# Minibinder substitutions against a BlaI/MecI/CopY family regulator

The target is a BlaI/MecI/CopY family transcriptional regulator from Clostridia.

Target sequence: MSRNHFNELSPCEALIMKLIWEAPQDIPVQELIDQLRDDYGKEYARTTVVTFVGKLKDKRFVDTYRKGKSAFIHPLRSEEEYRRQLLKEEADFWFNGKAVDMVASICESQKLEDDEIKRIKKILNGLNK

Starting binder sequence: NRAFDRFLRALAAAPSPDASKAAIRELGRDLRRELRDPFLRLRLYFYPEGEIALAYRDRRGGRLVLFARARSLDEIRRAVEEMARRVFDSVFQ

Predicted structure:
Amino acid sequence: MSRNHFNELSPCEALIMKLIWEAPQDIPVQELIDQLRDDYGKEYARTTVVTFVGKLKDKRFVDTYRKGKSAFIHPLRSEEEYRRQLLKEEADFWFNGKAVDMVASICESQKLEDDEIKRIKKILNGLNK
Amino acid sequence: NRAFDRFLRALAAAPSPDASKAAIRELGRDLRRELRDPFLRLRLYFYPEGEIALAYRDRRGGRLVLFARARSLDEIRRAVEEMARRVFDSVFQ
């Protein structure tokens, strides 16, 4: 089993999903290839990228379609949904399901700015109401 | 603003998709420094059939959102000029 729990996405799959989620509309496969190369130095062949996208499709993270001669990728799951699932799994694995201990660890390890602290307090106050 | 002037000169000197993407990355880097907003991001997307999307995120946004659609690099230049106006009006007003 993986060190961090049963991680659903490999590092490369996660990077590709981040690019798919960041795009303001369904990303063409060629643009994904270009951004992997230009922004992350990942010079993958087109066939390699298509294989990764195929794995994401098998995992129900994306759907694909063609429009004319171009192939496009549509996300089926939101990034927010995936982040919540990932955080729950991390809390279960490292903190035995004690989310408060995970939150404490984040607060201790990060230099939170005053506006970030205010936002956290507001969120916590909303839970008591 | 020197960051926007640098971008506009870079785009004018070598108007191509690759040069435009590099210029947008540099502009984003410069604006993160000048506006002290480490979450500010700019990105260009080149779509089939000639569509170009300029996306923008600042500290308030959380996600990249579409700022402008364009059919040419001249339209991207004009969109960045409008962005420059809005950014300066928001920050220096």

All structures and binding outcomes here are computed predictions, not measurements.

## 1. p.Pro15Arg

Predicted affinity for the p.Pro15Arg variant stays about the same. Binder position 15 lies in a loop, where neither proline nor arginine keeps in contact with the target. Some contacts shift elsewhere, but the new charge has no partner, which probably explains its lack of effect. The starting sequence remains the working design.

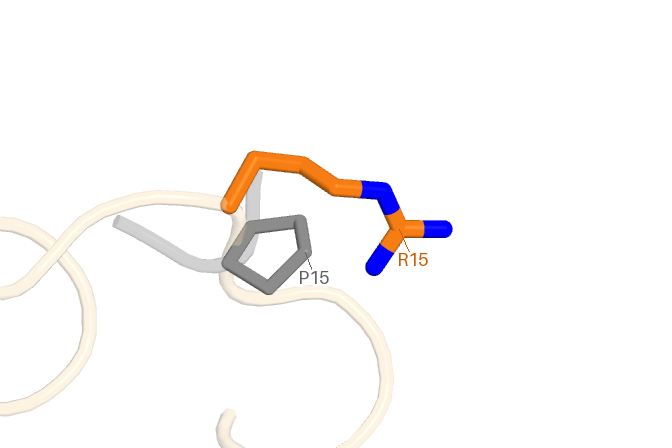
Close-up of p.Pro15Arg, with the old side chain gray and the new one orange; target residues, blue in other close-ups, are too distant to appear. These views use one predicted model apiece and draw its polar contacts as dashes; the discussion ignores those that don't recur across predictions.

## 2. p.Lys21Thr/p.Arg43Glu

In the p.Lys21Thr/p.Arg43Glu variant, the binder's predicted hold on the target is far weaker. In the working design, Lys21 on helix 2 forms a salt bridge with target Glu31, and Arg43 on strand 1 pairs with target Glu22 and Asp39. The variant cannot be placed reliably on the target. Removing one positive charge and reversing another plausibly suits this acidic surface poorly, although the effects cannot be separated. Neither substitution is kept.

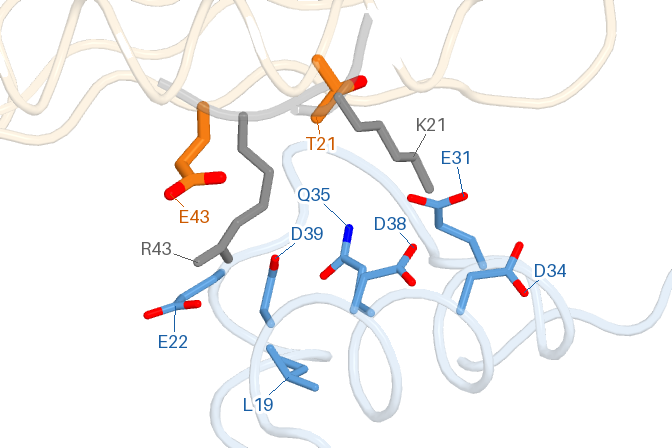
The p.Lys21Thr/p.Arg43Glu variant laid onto the earlier design's pose, near target Glu22, Glu31, Asp38 and Asp39.

## 3. p.Lys21Asn

Carrying p.Lys21Asn, the binder is predicted to bind worse than the working design. Its position on the target becomes uncertain, so no contacts can be assigned to binder Asn21. Asparagine is shorter than lysine and uncharged, which suggests that losing the salt bridge to target Glu31 is costly by itself. The binder keeps Lys21.

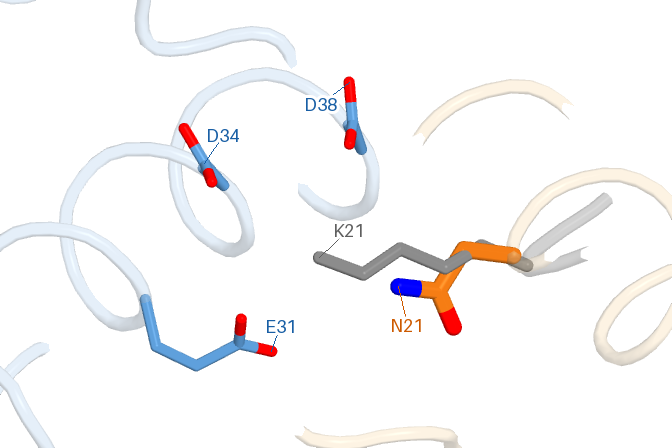
Close-up of p.Lys21Asn with target Glu31, Asp34 and Asp38.

## 4. p.Tyr45Lys

With p.Tyr45Lys introduced, the binder's computed affinity for the target falls sharply. Binder Tyr45, on strand 1, rests against target Ala23, Pro24 and Gln35, whereas the lysine variant yields no convincing complex. A flexible, charged chain probably cannot replace the broad face of an aromatic ring on this patch. The tyrosine stays.

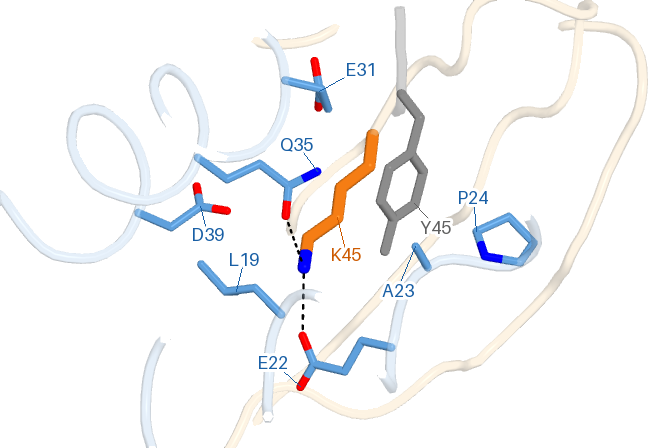
Close-up of p.Tyr45Lys with target residues including Glu22, Ala23, Pro24 and Gln35.

## 5. p.Phe46Arg/p.Phe67Tyr

Predicted affinity for the p.Phe46Arg/p.Phe67Tyr variant goes up. On binder strand 1, Phe46 makes a backbone hydrogen bond to target Glu31, while its replacement forms a salt bridge with target Asp34. On binder strand 3, neither Phe67 nor Tyr67 has a lasting target contact at this stage. Elsewhere, binder Tyr47 gains packing against target Phe72, and binder Arg59 loses its bridge to target Glu113.

Adding positive charge beside an acidic helix is a plausible source of the gain, but neither substitution is tested alone. Both enter the working design.

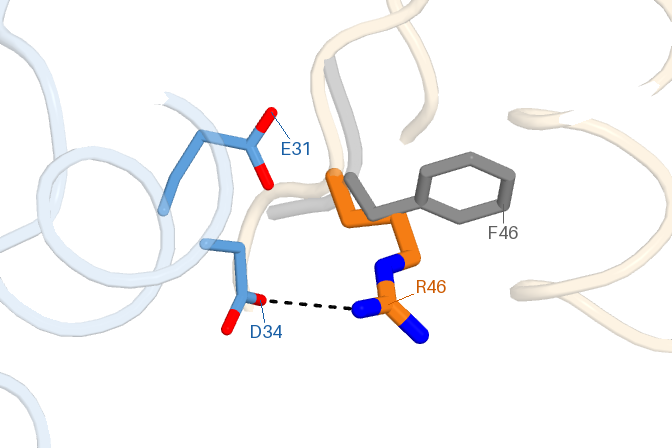
Close-up of p.Phe46Arg with target Glu31 and Asp34.

## 6. p.Lys21Arg

In the p.Lys21Arg variant, the binder's modelled hold on the target is essentially unchanged. Arginine preserves the salt bridge to target Glu31 and also reaches target Asp38, while binder Tyr45 loses its packing on target Gln35. Taken with the asparagine result, this suggests that a long, positive side chain is what matters here, and that an extra bridge need not add anything. The working design retains Lys21.

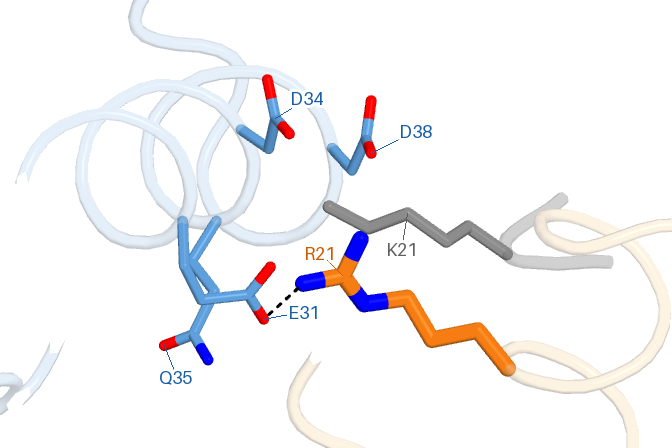
Close-up of p.Lys21Arg with target Glu31, Asp34, Gln35 and Asp38.

## 7. p.Tyr45Gln

Carrying p.Tyr45Gln, the binder is expected to bind far worse than the working design. There, Tyr45 lies against target Ala23, Pro24, Ile27, Glu31 and Gln35, spanning a loop and a helix. With glutamine, no dependable binding arrangement emerges. Because a neutral replacement fares badly just as lysine does, loss of the ring is a likelier cause than charge. The substitution is dropped.

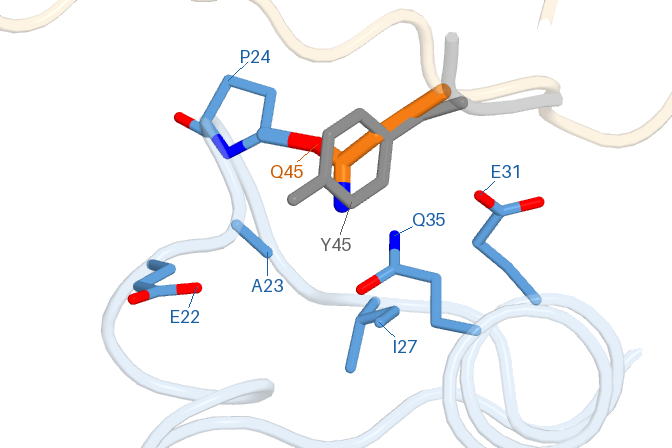
Close-up of p.Tyr45Gln with target Glu22, Ala23, Pro24, Ile27, Glu31 and Gln35.

## 8. p.Arg43Ser/p.Tyr45Lys

With p.Arg43Ser/p.Tyr45Lys introduced, predicted affinity drops steeply. The binder gives up both the arginine that pairs with target Glu22 and Asp39 and the nearby aromatic ring, and its placement is again unresolved. Since p.Tyr45Lys alone is already very damaging in variant 4, this result says little about serine at binder position 43. Neither change is carried forward.

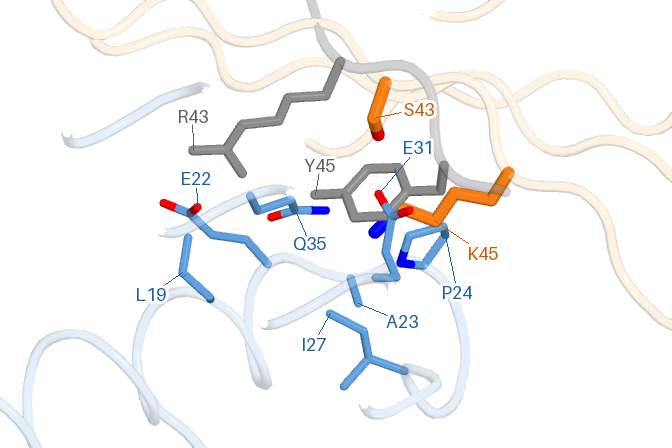
Close-up of p.Arg43Ser/p.Tyr45Lys with target residues including Glu22, Ala23, Pro24 and Gln35.

## 9. p.Leu66Val

Predicted affinity for the p.Leu66Val variant rises. In the working design, Leu66 on strand 3 only grazes target Pro24, whereas valine packs against it. Nearby, binder Arg63 gains packing and a hydrogen bond to the backbone of that proline, and binder Leu64 makes a main-chain hydrogen bond with target Glu22. Binder Tyr45 and Tyr47 give up some contacts.

Valine is smaller, β-branched and well suited to strands, so it may let this strand settle closer to the target loop. Val66 joins the working design.

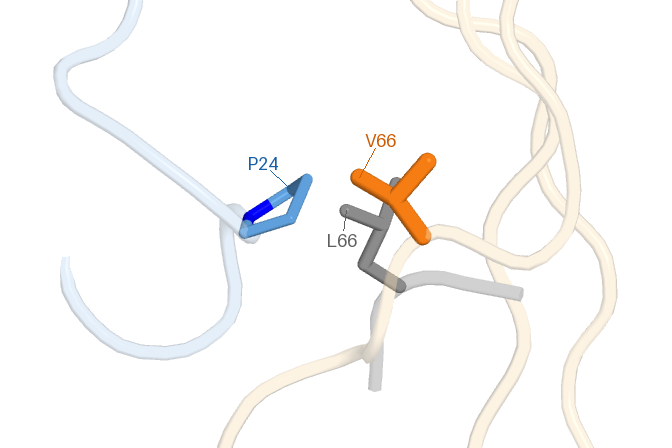
Close-up of p.Leu66Val with target Pro24.

## 10. p.Glu51Lys

In the p.Glu51Lys variant, the binder's predicted hold on the target is much stronger. Glu51, on binder strand 2, has no stable target partner, but lysine donates a hydrogen bond to target Gln25. Binder Arg41 also gains a salt bridge with target Glu22, and binder Tyr45 bonds to that residue's backbone while trading packing on target Glu31 for Gln35. The bridge from binder Arg25 to target Asp39 is lost.

The gain may reflect both the new hydrogen bond and a better charge match to an acidic site. Lys51 is carried forward.

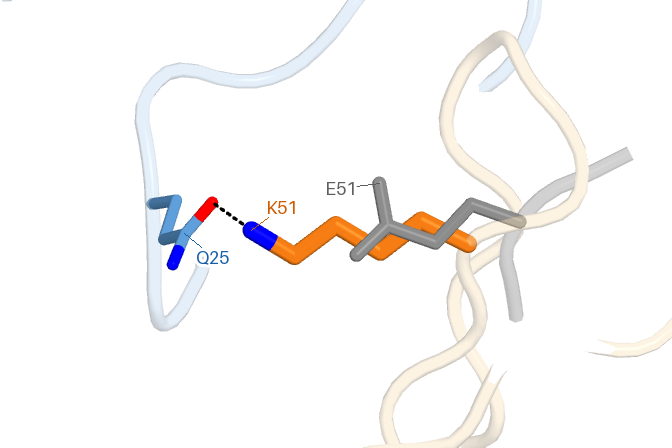
Close-up of p.Glu51Lys with target Gln25.

## 11. p.Tyr67Val

Carrying p.Tyr67Val, the binder is predicted to bind much worse than the working design. Binder Tyr67 by now leans on target Gln25, a contact that valine does not maintain. The links from binder Arg41 and Tyr45 to target Glu22 also disappear. Valine helps at the neighbouring position but is probably too short here, so strand preference alone is a poor guide. The binder keeps Tyr67.

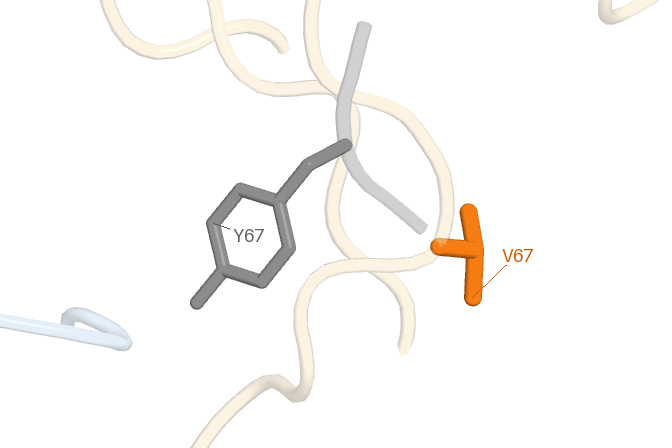
Close-up of p.Tyr67Val, with the old binder laid onto the new pose and no target residue near enough to draw.

## 12. p.Glu81Arg

With p.Glu81Arg introduced, computed affinity holds roughly steady. Position 81 is on binder helix 3, and neither side chain engages the target. The contrast with p.Glu51Lys suggests that swapping an acid for a base helps only where the residue can reach the target. The working design is unchanged.

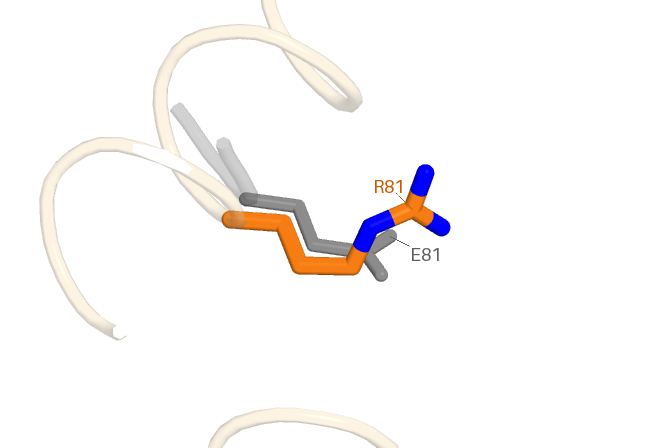
Close-up of p.Glu81Arg, with no target residue in drawing range.

## 13. p.Phe92Tyr

Predicted affinity for the p.Phe92Tyr variant is about the same as for the working design. This position, also on binder helix 3, makes no persistent target contact with either ring, so the added hydroxyl appears to have nothing to contribute. The substitution is not adopted.

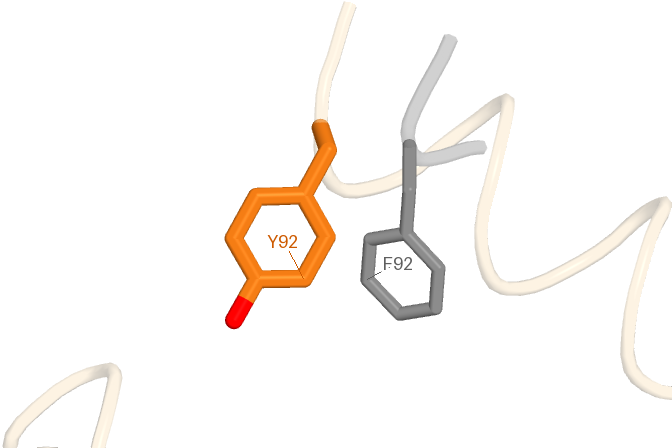
Close-up of p.Phe92Tyr, with no target residue close enough to show.

## 14. p.Lys21Glu/p.Arg43Trp

In the p.Lys21Glu/p.Arg43Trp variant, the binder's modelled hold on the target is far weaker. Binder Glu21 puts a negative charge beside target Glu31, where lysine forms a salt bridge. Binder Trp43 still packs against target Gln35 but cannot reproduce arginine's bridges to target Glu22 and Asp39. Binder Arg41 and Arg46 lose polar contacts as well. Poorer charge pairing is the likely cause, with each substitution's share unknown, and both are discarded.

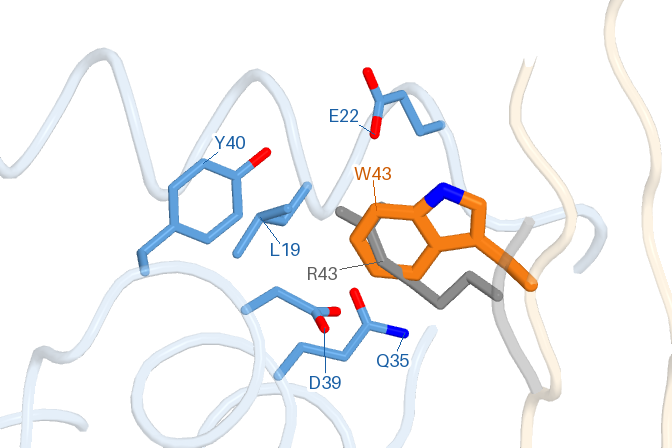
Close-up of p.Arg43Trp with target Leu19, Glu22, Gln35, Asp39 and Tyr40.

## 15. p.Arg25Glu/p.Val65Ser

Carrying p.Arg25Glu/p.Val65Ser, the binder is expected to bind worse than the working design. On binder helix 2, Arg25 packs against target Asp38 and forms a salt bridge with it, whereas glutamate sits near the like charge of target Asp39. On binder strand 3, Val65 rests on target Pro24, which the smaller, polar serine only brushes. Repulsion, lost packing or both could account for the decline. Neither substitution is kept.

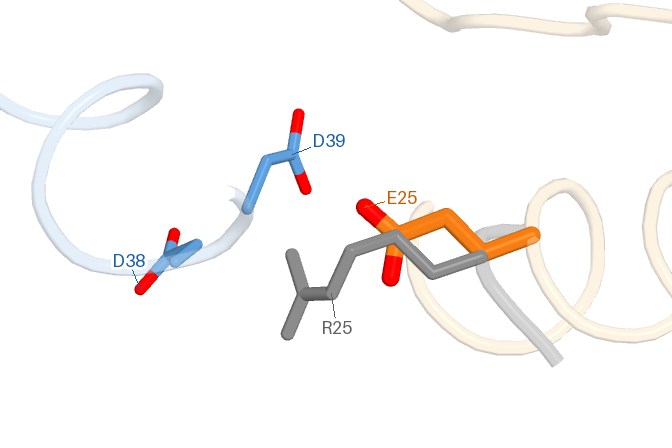
Close-up of p.Arg25Glu with target Asp38 and Asp39.

## 16. p.Ala53Gln

With p.Ala53Gln introduced, predicted affinity falls a long way. Ala53, on binder strand 2, makes only glancing contact with target Pro24. Glutamine gains a hydrogen bond to target Gln25, but binder Tyr47 and Lys51 lose theirs to the same residue, and binder Tyr45 loses its bond to the backbone of target Glu22. The larger side chain seems to displace a better network than it creates, so alanine stays.

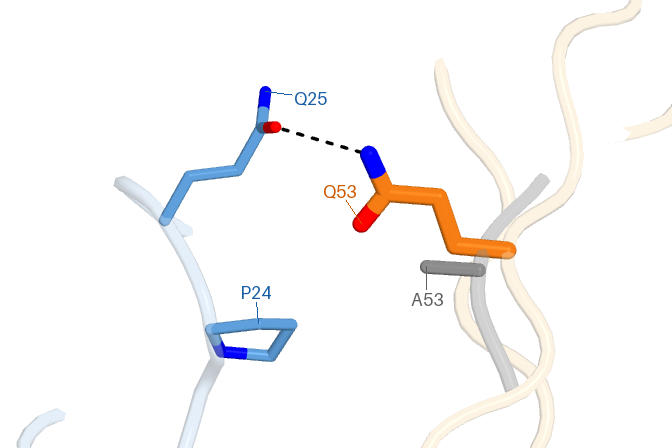
Close-up of p.Ala53Gln with target Pro24 and Gln25.

## 17. p.Arg41Val

Predicted affinity for the p.Arg41Val variant stays about level. Arg41, on binder strand 1, forms a salt bridge with target Glu22, and valine has no regular target contact. That bridge appears dispensable, perhaps because binder Arg43 already pairs with the same glutamate. The working design keeps Arg41.

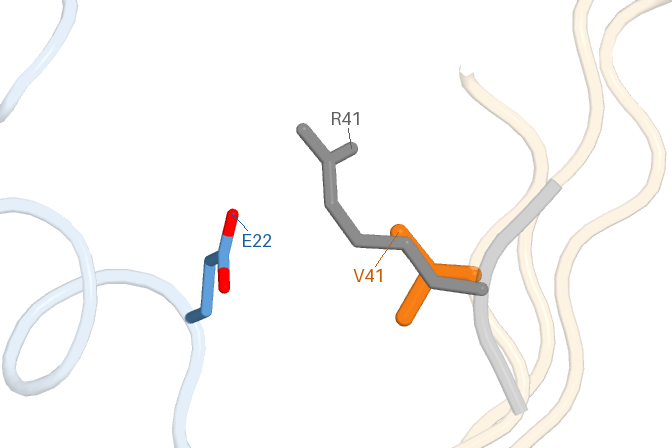
Close-up of p.Arg41Val with target Glu22.

## 18. p.Arg41Met/p.Leu44Phe

In the p.Arg41Met/p.Leu44Phe variant, the binder's computed hold on the target is about the same. Binder Met41 packs against target Glu22 in place of the salt bridge. On the same strand, binder Leu44 skims target Glu31, and phenylalanine makes similarly faint contact with target Glu31 and Gln35. The result fits a tolerant position 41 and a peripheral position 44. Neither substitution is adopted.

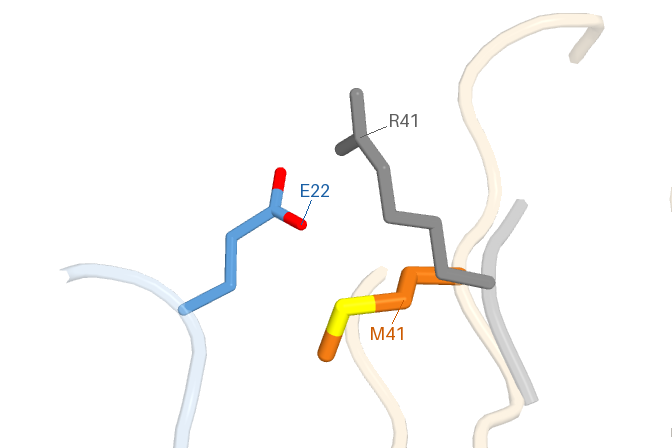
Close-up of p.Arg41Met with target Glu22.

## 19. p.Lys51Glu/p.Tyr67Phe

Carrying p.Lys51Glu/p.Tyr67Phe, the binder is predicted to bind far worse than the working design. Both positions return to their starting residues and lose contact with target Gln25. Binder Tyr45 and Tyr47 also lose their hydrogen bonds to the target backbone. Variant 10 suggests that removing binder Lys51 could explain much of the drop, so the value of the Tyr67 hydroxyl remains unsettled. The working design stands.

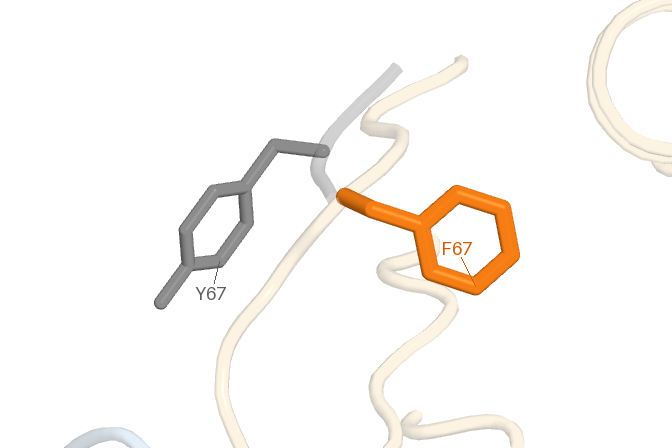
Close-up of p.Tyr67Phe, with the old binder laid onto the new pose and no target residue near enough to show.

## Final design

The best design overall is variant 10, which carries p.Phe46Arg/p.Glu51Lys/p.Leu66Val/p.Phe67Tyr. It is predicted to bind far better than the starting design, and its interface is modelled with confidence.

Final binder sequence: NRAFDRFLRALAAAPSPDASKAAIRELGRDLRRELRDPFLRLRLYRYPEGKIALAYRDRRGGRLVVYARARSLDEIRRAVEEMARRVFDSVFQ

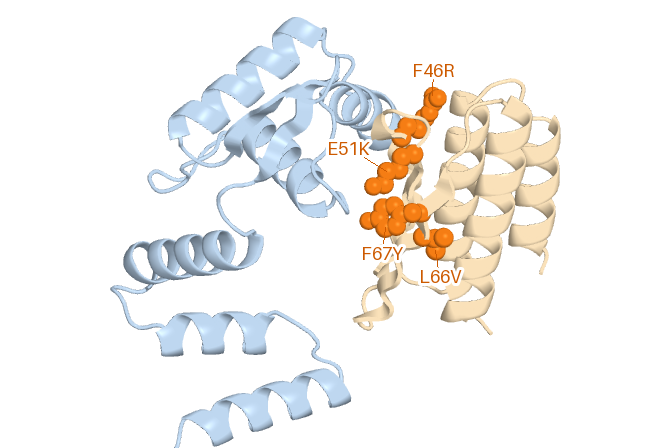
The whole final complex, with the target pale blue, the binder pale orange and the side chains that differ from the start shown as orange spheres.

## What this target wants from a binder

The predictions favor long, positive side chains facing the target's acidic helices. Binder position 21 takes lysine or arginine opposite target Glu31. Binder Arg43 pairs with target Glu22 and Asp39, and binder Arg25 with target Asp38, although both are tested only alongside other substitutions. Binder Arg46 fits the charge pattern, but in the final complex its contact is a backbone hydrogen bond to target Glu31, without the earlier bridge to target Asp34.

Around the target loop that holds Pro24 and Gln25, the predictions favor close packing and well-placed hydrogen bonds. The clearest preferences on the binder are tyrosine at 45, lysine at 51, a large ring such as tyrosine at 67 and a small residue at 53. Valine is preferred to leucine at 66, possibly for how it seats the strand, since it is not a steady contact in the final complex. Binder Val65 rests on target Pro24, Tyr47 on target Gln25 and Pro28, and Pro48 on target Phe72, though none is varied alone.

The predictions argue against acidic residues at binder positions 21, 25, 43 and 51, against replacing the rings at 45 and 67 with non-aromatic side chains, and against crowding position 53. The changes tried at binder positions 15, 41, 44, 81 and 92 make little difference to predicted affinity.